# Building a minibinder along a transpeptidase strand

A lysine stood out from one of the target's strands, between two isoleucines and facing a pair of the binder's glutamates. The target was a penicillin-binding protein transpeptidase domain-containing protein from unclassified Theionarchaea, and the binder had 91 residues. All structures and binding effects here were computed, not measured.

Target sequence: MQRELFDILSLYGLSVEYPRSWKIIIESRQVTFQEGKVNALGNDILMGLLWEKVERAITLEEYEERVLTNLKKKDKKFKLTRKEVTEISGHRAFKETMETRGRSGFVGLKKGAVEHSHCMFFCDFHRRFVTVYVSLVPSLRAEHQPVIDEIFDSIRCIH

Starting binder: MSSIAERFLRILKNPDEGLELFEELGIELERIEIEREEDEDGVERILRARGSDKLKLKIRIDKNNRLEYKAKGKKVTEEFIARLIRLLKSR

Co-folded model of the target and the binder:
Amino acid sequence: MQRELFDILSLYGLSVEYPRSWKIIIESRQVTFQEGKVNALGNDILMGLLWEKVERAITLEEYEERVLTNLKKKDKKFKLTRKEVTEISGHRAFKETMETRGRSGFVGLKKGAVEHSHCMFFCDFHRRFVTVYVSLVPSLRAEHQPVIDEIFDSIRCIH
Amino acid sequence: MSSIAERFLRILKNPDEGLELFEELGIELERIEIEREEDEDGVERILRARGSDKLKLKIRIDKNNRLEYKAKGKKVTEEFIARLIRLLKSR
Repeated sequence: MQRELFDILSLYGLSVEYPRSWKIIIESRQVTFQEGKVNALGNDILMGLLWEKVERAITLEEYEERVLTNLKKKDKKFKLTRKEVTEISGHRAFKETMETRGRSGFVGLKKGAVEHSHCMFFCDFHRRFVTVYVSLVPSLRAEHQPVIDEIFDSIRCIH
Repeated sequence: MSSIAERFLRILKNPDEGLELFEELGIELERIEIEREEDEDGVERILRARGSDKLKLKIRIDKNNRLEYKAKGKKVTEEFIARLIRLLKSR
């Protein structure tokens, strides 16, 4: 088993580690402190870092429900398979695993199940929701599990 | 390593600094890609950016730690390149 070498991605008070061979992509003319998205692309695996401020104050539970409802609407095969509560930099966080059917960004040439894992929290200091997610073909989960764990264990919200 | 290379390496780890630099240059960026390629000979570090007016920018530190720039686009003039270099040198 070969150890992955990781780099640190830091912007706007958020940081996460990712395998340094992966490609960072920033798609937005308006990536700001209040909102944005960054992807890191590996082979058959994608990491995303997303942050957004919502116009109305809502709870983490309400934000979660909005995200899951939207996923259910887009995909009849949506299934939440695991949920646990954890903590990121002192903020209560939801860590969840789910499956969808459809094309993912980096594997969009084929149709099939996609497994998503995400960790989401509200930062009451910066007043924004933050989500880190990892998407991959489910059959590759065991191979990537150590990388996925390292990514989620590395999430920091820096005040 | 040169001060330009140090600044570029920091931007690769902290892309918000890069977005701020390009905003100071008056560039409307649409896409930034950051890659690192490593083999037994060393590490190559590349930033590619695309923006309005057909802007394409590539900044690269090769395996010998040489810094290279390539820029194309309607707004890419000698003055633009000089300002880019000056901003990369500032700390």

That lysine was Lys23. The binder's first strand paired with the target's backbone at neighbouring Ile24 and Ile26, while its second helix lay against target Leu9, Leu11, Tyr12 and Val31. Each variant applied swaps to the working design, the best binder up to that point.

## 1. Pro15Leu and Asp53Met

With Pro15Leu and Asp53Met in place, the binder was predicted to outbind the starting design. In the second helix, Pro15 had rested on target Leu9, Leu11 and Ile26. Leucine kept the first two and added a backbone hydrogen bond to Ser10, plausibly because it has the amide hydrogen that proline lacks. Loop position 53 made no lasting contact either way, though its contribution was not tested separately. Both swaps entered the working design.

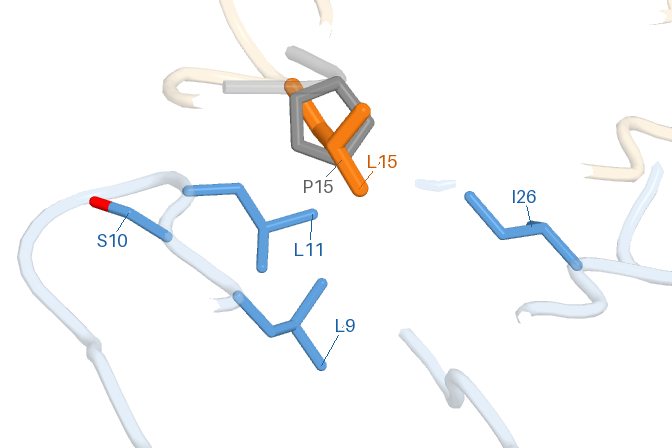
Pro15Leu beside target Leu9, Ser10, Leu11 and Ile26, with the old side chain gray, the new one orange and the target blue. Only one of the repeated predictions is pictured each time, with dashes for its possible hydrogen bonds; the text counts only contacts that most of the models share.

## 2. Leu19Pro and Arg31Pro

Following Leu19Pro and Arg31Pro, predicted binding was far weaker. Helical Leu19 had touched target Tyr12 and Val31, and the binder's Arg31, on the first strand, had formed a salt bridge with Glu27. The variant could not be placed reliably on the target. Proline disrupts both helices and strands, so either swap could have been responsible. Neither was kept.

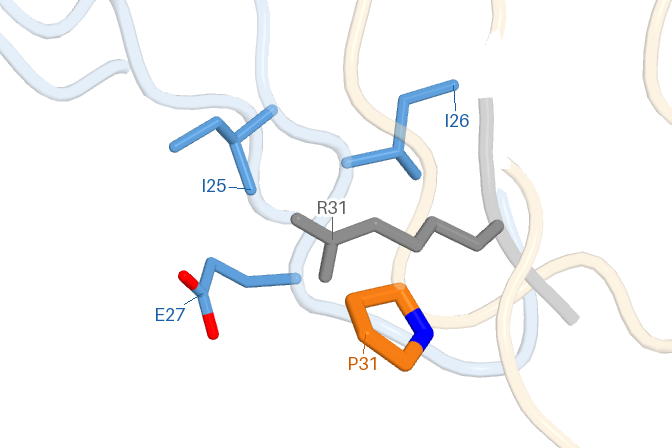
Arg31Pro with target Ile25, Ile26 and Glu27.

## 3. Leu15Val and Leu29Phe

The calculation for Leu15Val and Leu29Phe gave weaker binding, and the pair was dropped. Valine held on to target Ser10 and Leu11 but lost Leu9, perhaps through its shorter reach. The binder's loop residue 29 only grazed target Ser28 and Arg29, before and after.

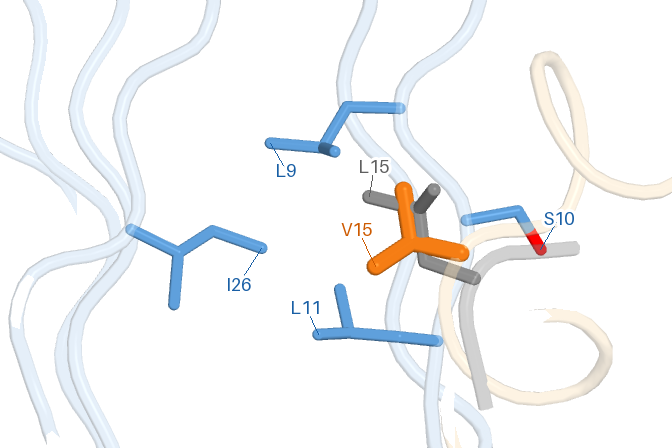
Leu15Val with target Leu9, Ser10, Leu11 and Ile26.

## 4. Arg31Gly and Glu35Phe

Carrying Arg31Gly and Glu35Phe, the binder was expected to roughly match the working design, which stayed unchanged. Glycine gave up the salt bridge to target Glu27, but also removed a positive charge near Lys23, although the binder's Arg48 now approached that lysine. Further along the strand, Phe35 lay against Lys23 without glutamate's charge pairing. Both salt bridges seemed dispensable in this combination.

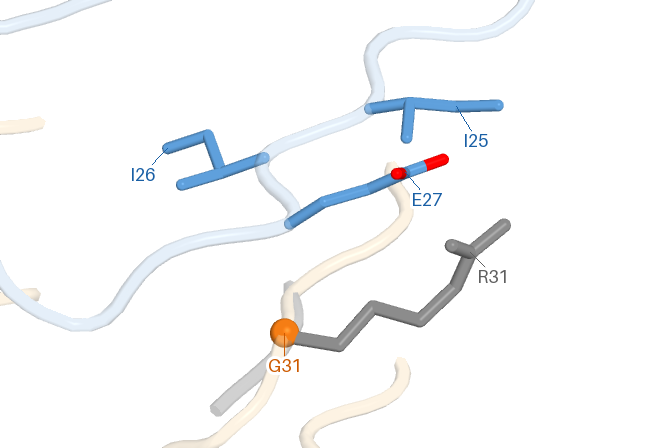
Arg31Gly with target Ile25, Ile26 and Glu27.

## 5. Leu29Ala and Glu33Ile

After Leu29Ala and Glu33Ile, modelled binding fell sharply, and both were discarded. Isoleucine still touched target Lys23 but could not replace the salt bridge from strand residue Glu33. Ala29 remained at the fringe, and the binder's Ile32 lost its packing against Ile26. The missing charge was a likely cause, though shrinking the loop leucine may also have mattered.

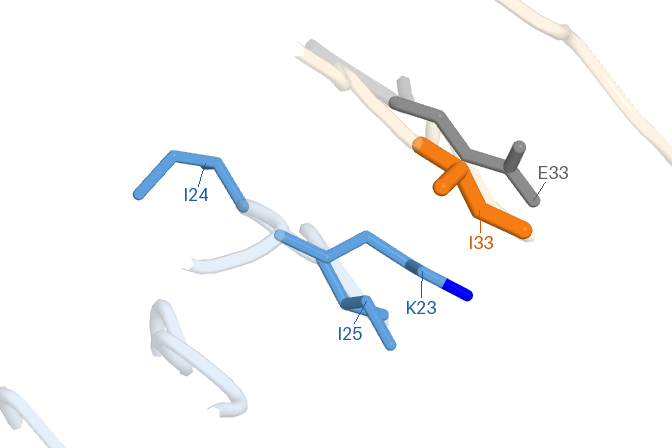
Glu33Ile with target Lys23, Ile24 and Ile25.

## 6. Leu15Ile and Leu29Ser

Computed binding for Leu15Ile and Leu29Ser was much weaker, so neither was retained. Ile15 preserved leucine's contacts and added target Ile26. Ser29 hydrogen-bonded to target Ser28, and the adjoining binder strand gained contacts with Ser28 and Ile25. These additions did not explain the loss. One possibility is that the binder needed a bulky nonpolar residue at 29 to hold its own shape.

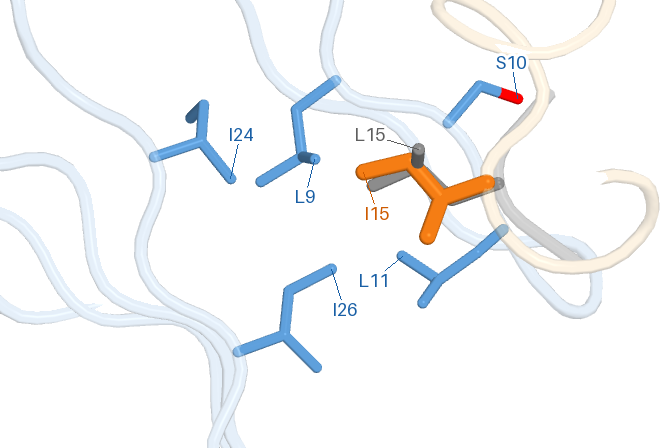
Leu15Ile with target Leu9, Ser10, Leu11, Ile24 and Ile26.

## 7. Glu23Lys and Leu29Phe

With Glu23Lys and Leu29Phe, the binder was predicted to outperform the working design, and both swaps were carried forward. The binder's position 23, in the second helix, had no persistent target contact in either form, and Phe29 merely brushed Arg29. Nearby, the binder's Glu20 gained a hydrogen bond to Tyr12, suggesting an indirect effect. Phe29 had also appeared in the weaker third variant, so it could not simply take the credit.

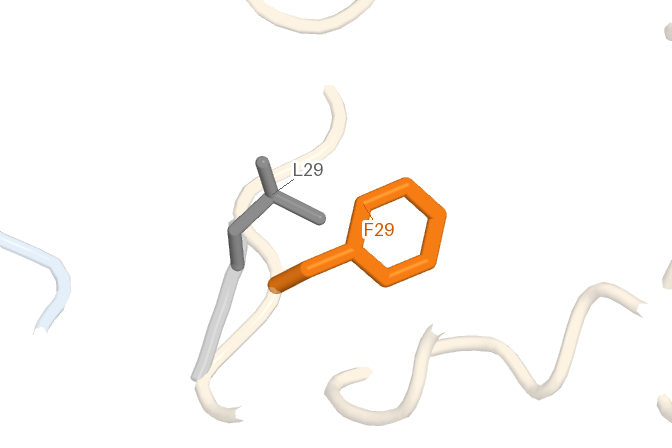
Leu29Phe, with no target residue near enough to draw.

## 8. Lys13Arg and Leu19Ala

Following Lys13Arg and Leu19Ala, predicted affinity dropped steeply, and the pair was rejected. Position 13, in the first helix, only skimmed target Ser10 with either side chain. Alanine lost Leu19's contact with Val31, and the bond from Glu20 to Tyr12 disappeared too. Removing the leucine's nonpolar bulk looked the likelier cause.

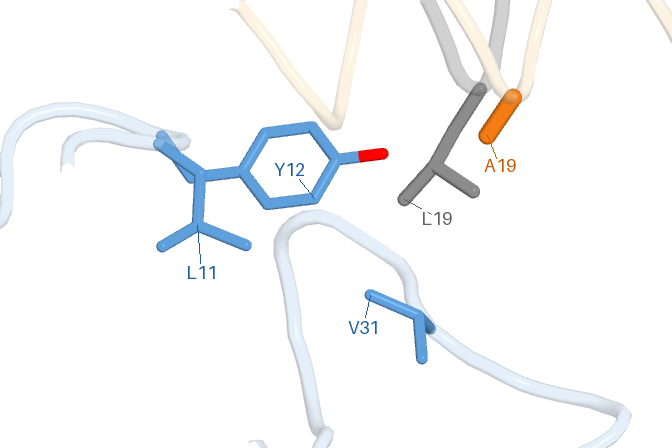
Leu19Ala with target Leu11, Tyr12 and Val31.

## 9. Ile4Leu and Glu20Asp

The model gave weaker binding for Ile4Leu and Glu20Asp, leaving the working design as it was. Position 4, in the first helix, stayed off the interface. Aspartate kept Glu20's charge but lost the hydrogen bond to target Tyr12, probably because it is one carbon shorter.

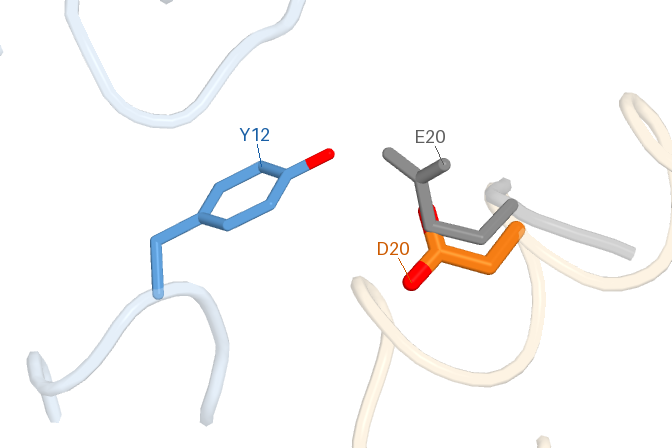
Glu20Asp with target Tyr12.

## 10. Asp16Arg and Arg31Tyr

With Asp16Arg and Arg31Tyr in place, the binder was expected to fall far short of the working design. Arg16 still lay against target Leu11 and Tyr12, but lacked aspartate's hydrogen bond to the Tyr12 backbone. Leu15 traded Leu9, Ser10 and Leu11 for Ile26 and Val38, suggesting that the helix had shifted. Tyr31 touched Ile25 and Glu27 without a salt bridge. Since the fourth variant had tolerated losing that bridge, suspicion fell more on Arg16. Neither swap was kept.

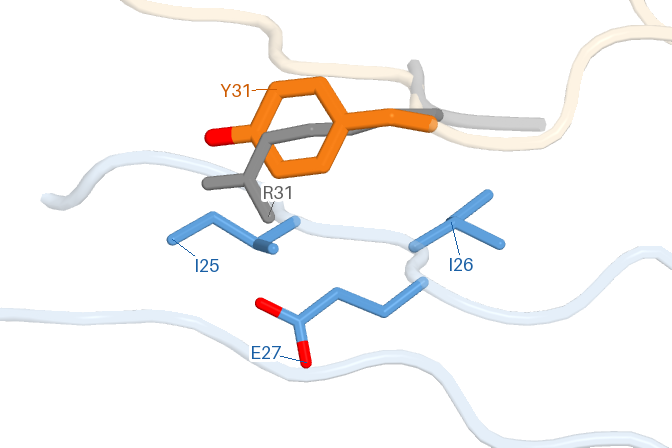
Arg31Tyr with target Ile25, Ile26 and Glu27.

## 11. Glu28Val and Glu30Met

After Glu28Val and Glu30Met, the binder was predicted to bind about as strongly as before, and the swaps were not adopted. In the loop, valine replaced a salt bridge to target Arg29 with simple packing. On the strand, methionine leaned on that arginine as Glu30 had. Arginine's long hydrocarbon stem may explain why nonpolar partners sufficed.

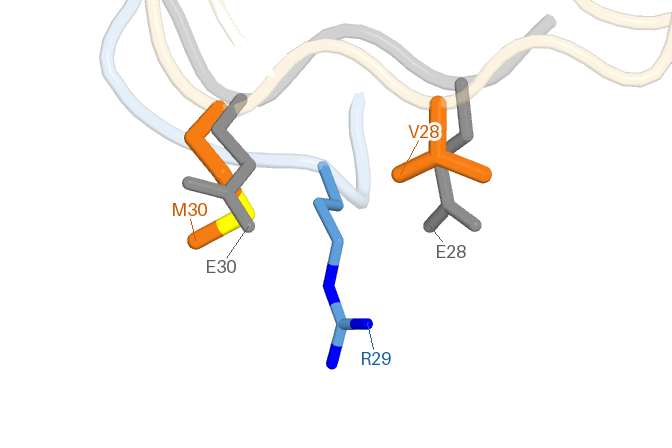
Glu28Val and Glu30Met with target Arg29.

## 12. Leu15Ile and Leu19Pro

Computed binding for Leu15Ile and Leu19Pro was far weaker, and both were set aside. Ile15 touched target Leu9, Ile24 and Ile26 but lost Leu11 and the Ser10 bond, while Pro19 let go of Val31. The binder's Arg31 also lost packing on Glu27, and Arg36 its salt bridge to Asp7. Ile15 had kept its local contacts in the sixth variant, so a helix distorted by proline could explain the wider disturbance.

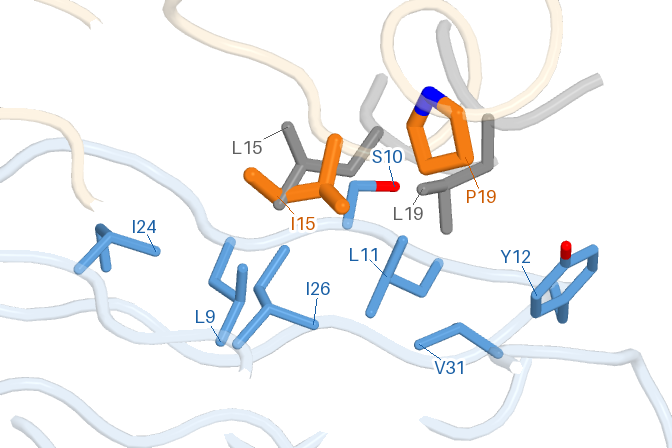
Leu15Ile and Leu19Pro with target Leu9, Ser10, Leu11, Tyr12, Ile24, Ile26 and Val31.

## 13. Ile34Phe and Glu35Trp

Bearing Ile34Phe and Glu35Trp, the binder was predicted to underperform the working design, which stood. Phe34 retained both backbone pairing and packing with target Ile24. Trp35 touched Lys23 without a salt bridge, just as Phe35 had in the tolerated fourth variant. The contacts offered no clear explanation, though two large rings may have crowded the strand.

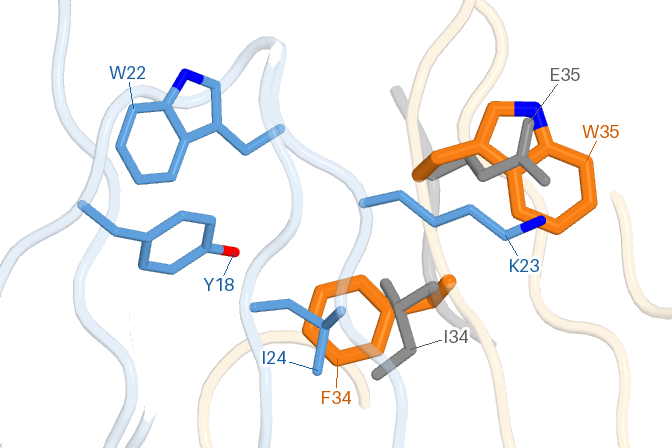
Ile34Phe and Glu35Trp with target Tyr18, Trp22, Lys23 and Ile24.

## 14. Glu33Lys and Glu35Asp

Following Glu33Lys and Glu35Asp, modelled binding was much weaker, and neither swap survived. Both salt bridges to target Lys23 vanished. Lys33 made only glancing contact, consistent with repulsion between like charges, and the shorter Asp35 touched the target lysine without pairing with it. Alongside the fourth and fifth variants, this pointed to Glu33 as the more important acid.

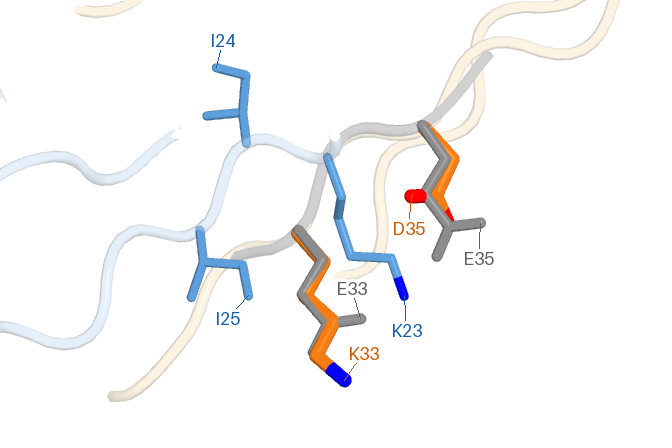
Glu33Lys and Glu35Asp with target Lys23, Ile24 and Ile25.

## 15. Glu28Gln and Ile32Met

The prediction for Glu28Gln and Ile32Met was weaker binding, so the working design remained. Neutral Gln28 lost contact with target Arg29. Met32 kept the backbone bond to Ile26 and added packing there, but the binder's Leu15, Glu20 and Ile34 lost contacts with Leu9, Tyr12 and Ile24, respectively. Because the eleventh variant had managed without Glu28, replacing a branched, strand-favoring isoleucine seemed the likelier problem.

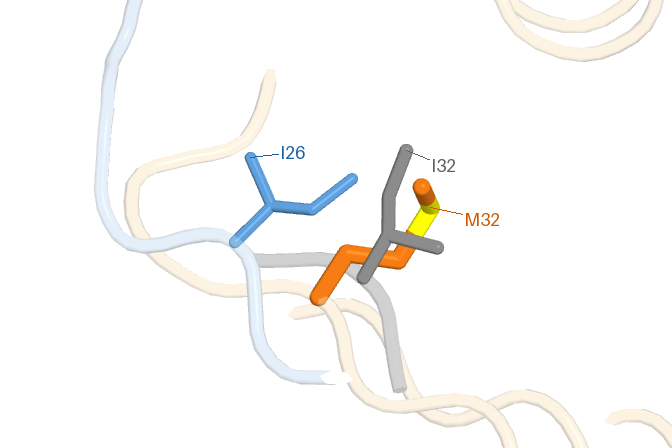
Ile32Met with target Ile26.

## 16. Leu15Met and Arg36Trp

With Leu15Met and Arg36Trp, the binder was expected to trail the working design, and the pair was not kept. Methionine retained target Ser10 and Leu11 but exchanged Leu9 for Ile26. On the strand, tryptophan turned Arg36's salt bridge with Asp7 into a hydrogen bond and still touched Arg20. The binder's Glu38 lost its bridge to Arg20, and a new hydrogen bond from Arg45 to Tyr18 apparently did not make up the difference.

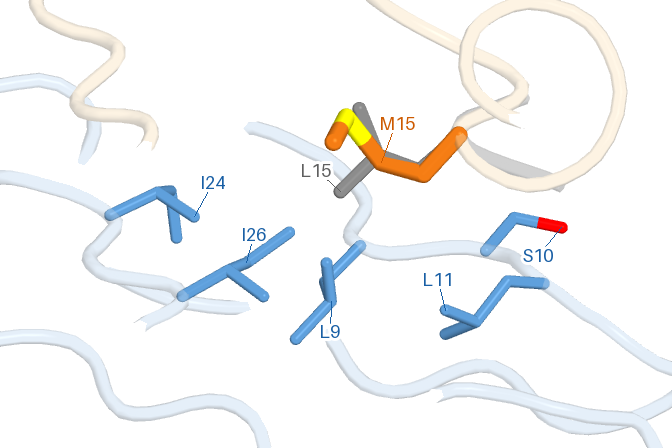
Leu15Met with target Leu9, Ser10, Leu11, Ile24 and Ile26.

## The final design

The seventh variant was the best overall, combining Pro15Leu, Glu23Lys, Leu29Phe and Asp53Met. It was predicted to bind far better than the start, with a confidently modelled interface.

Final binder: MSSIAERFLRILKNLDEGLELFKELGIEFERIEIEREEDEDGVERILRARGSMKLKLKIRIDKNNRLEYKAKGKKVTEEFIARLIRLLKSR

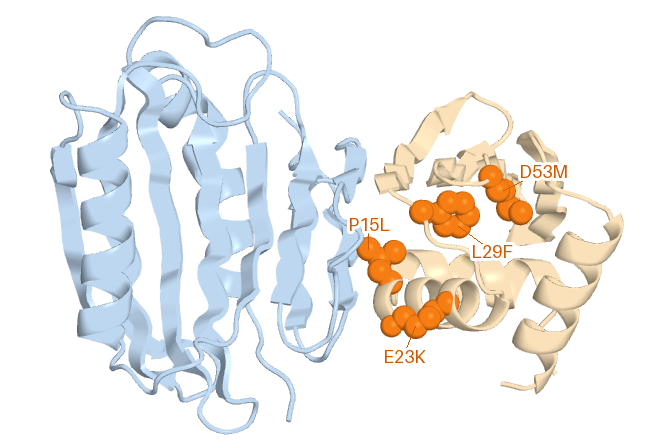
The final complex, with the target pale blue, the binder pale orange and the changed side chains as orange spheres.

## What this target wanted

Swaps always came in pairs, so these preferences are inferences. On the binder's helix, the predictions favored leucine at 15 against target Leu9 and Leu11, with its backbone bonded to Ser10. They also favored leucine at 19 against Val31, and Asp16 and Glu20 to hydrogen-bond with Tyr12.

On the binder's strand, they favored isoleucines at 32 and 34, paired with target Ile26 and Ile24, and glutamate at 33 facing Lys23. Arg36 and Glu38 complemented target Asp7 and Arg20. Binder positions 28, 30, 31 and 35 tolerated some uncharged replacements.

The computed results argued against proline in the contacting helix or strand, small residues at binder positions 19 and 29, positive charge at 16 or 33, and large rings at both 34 and 35.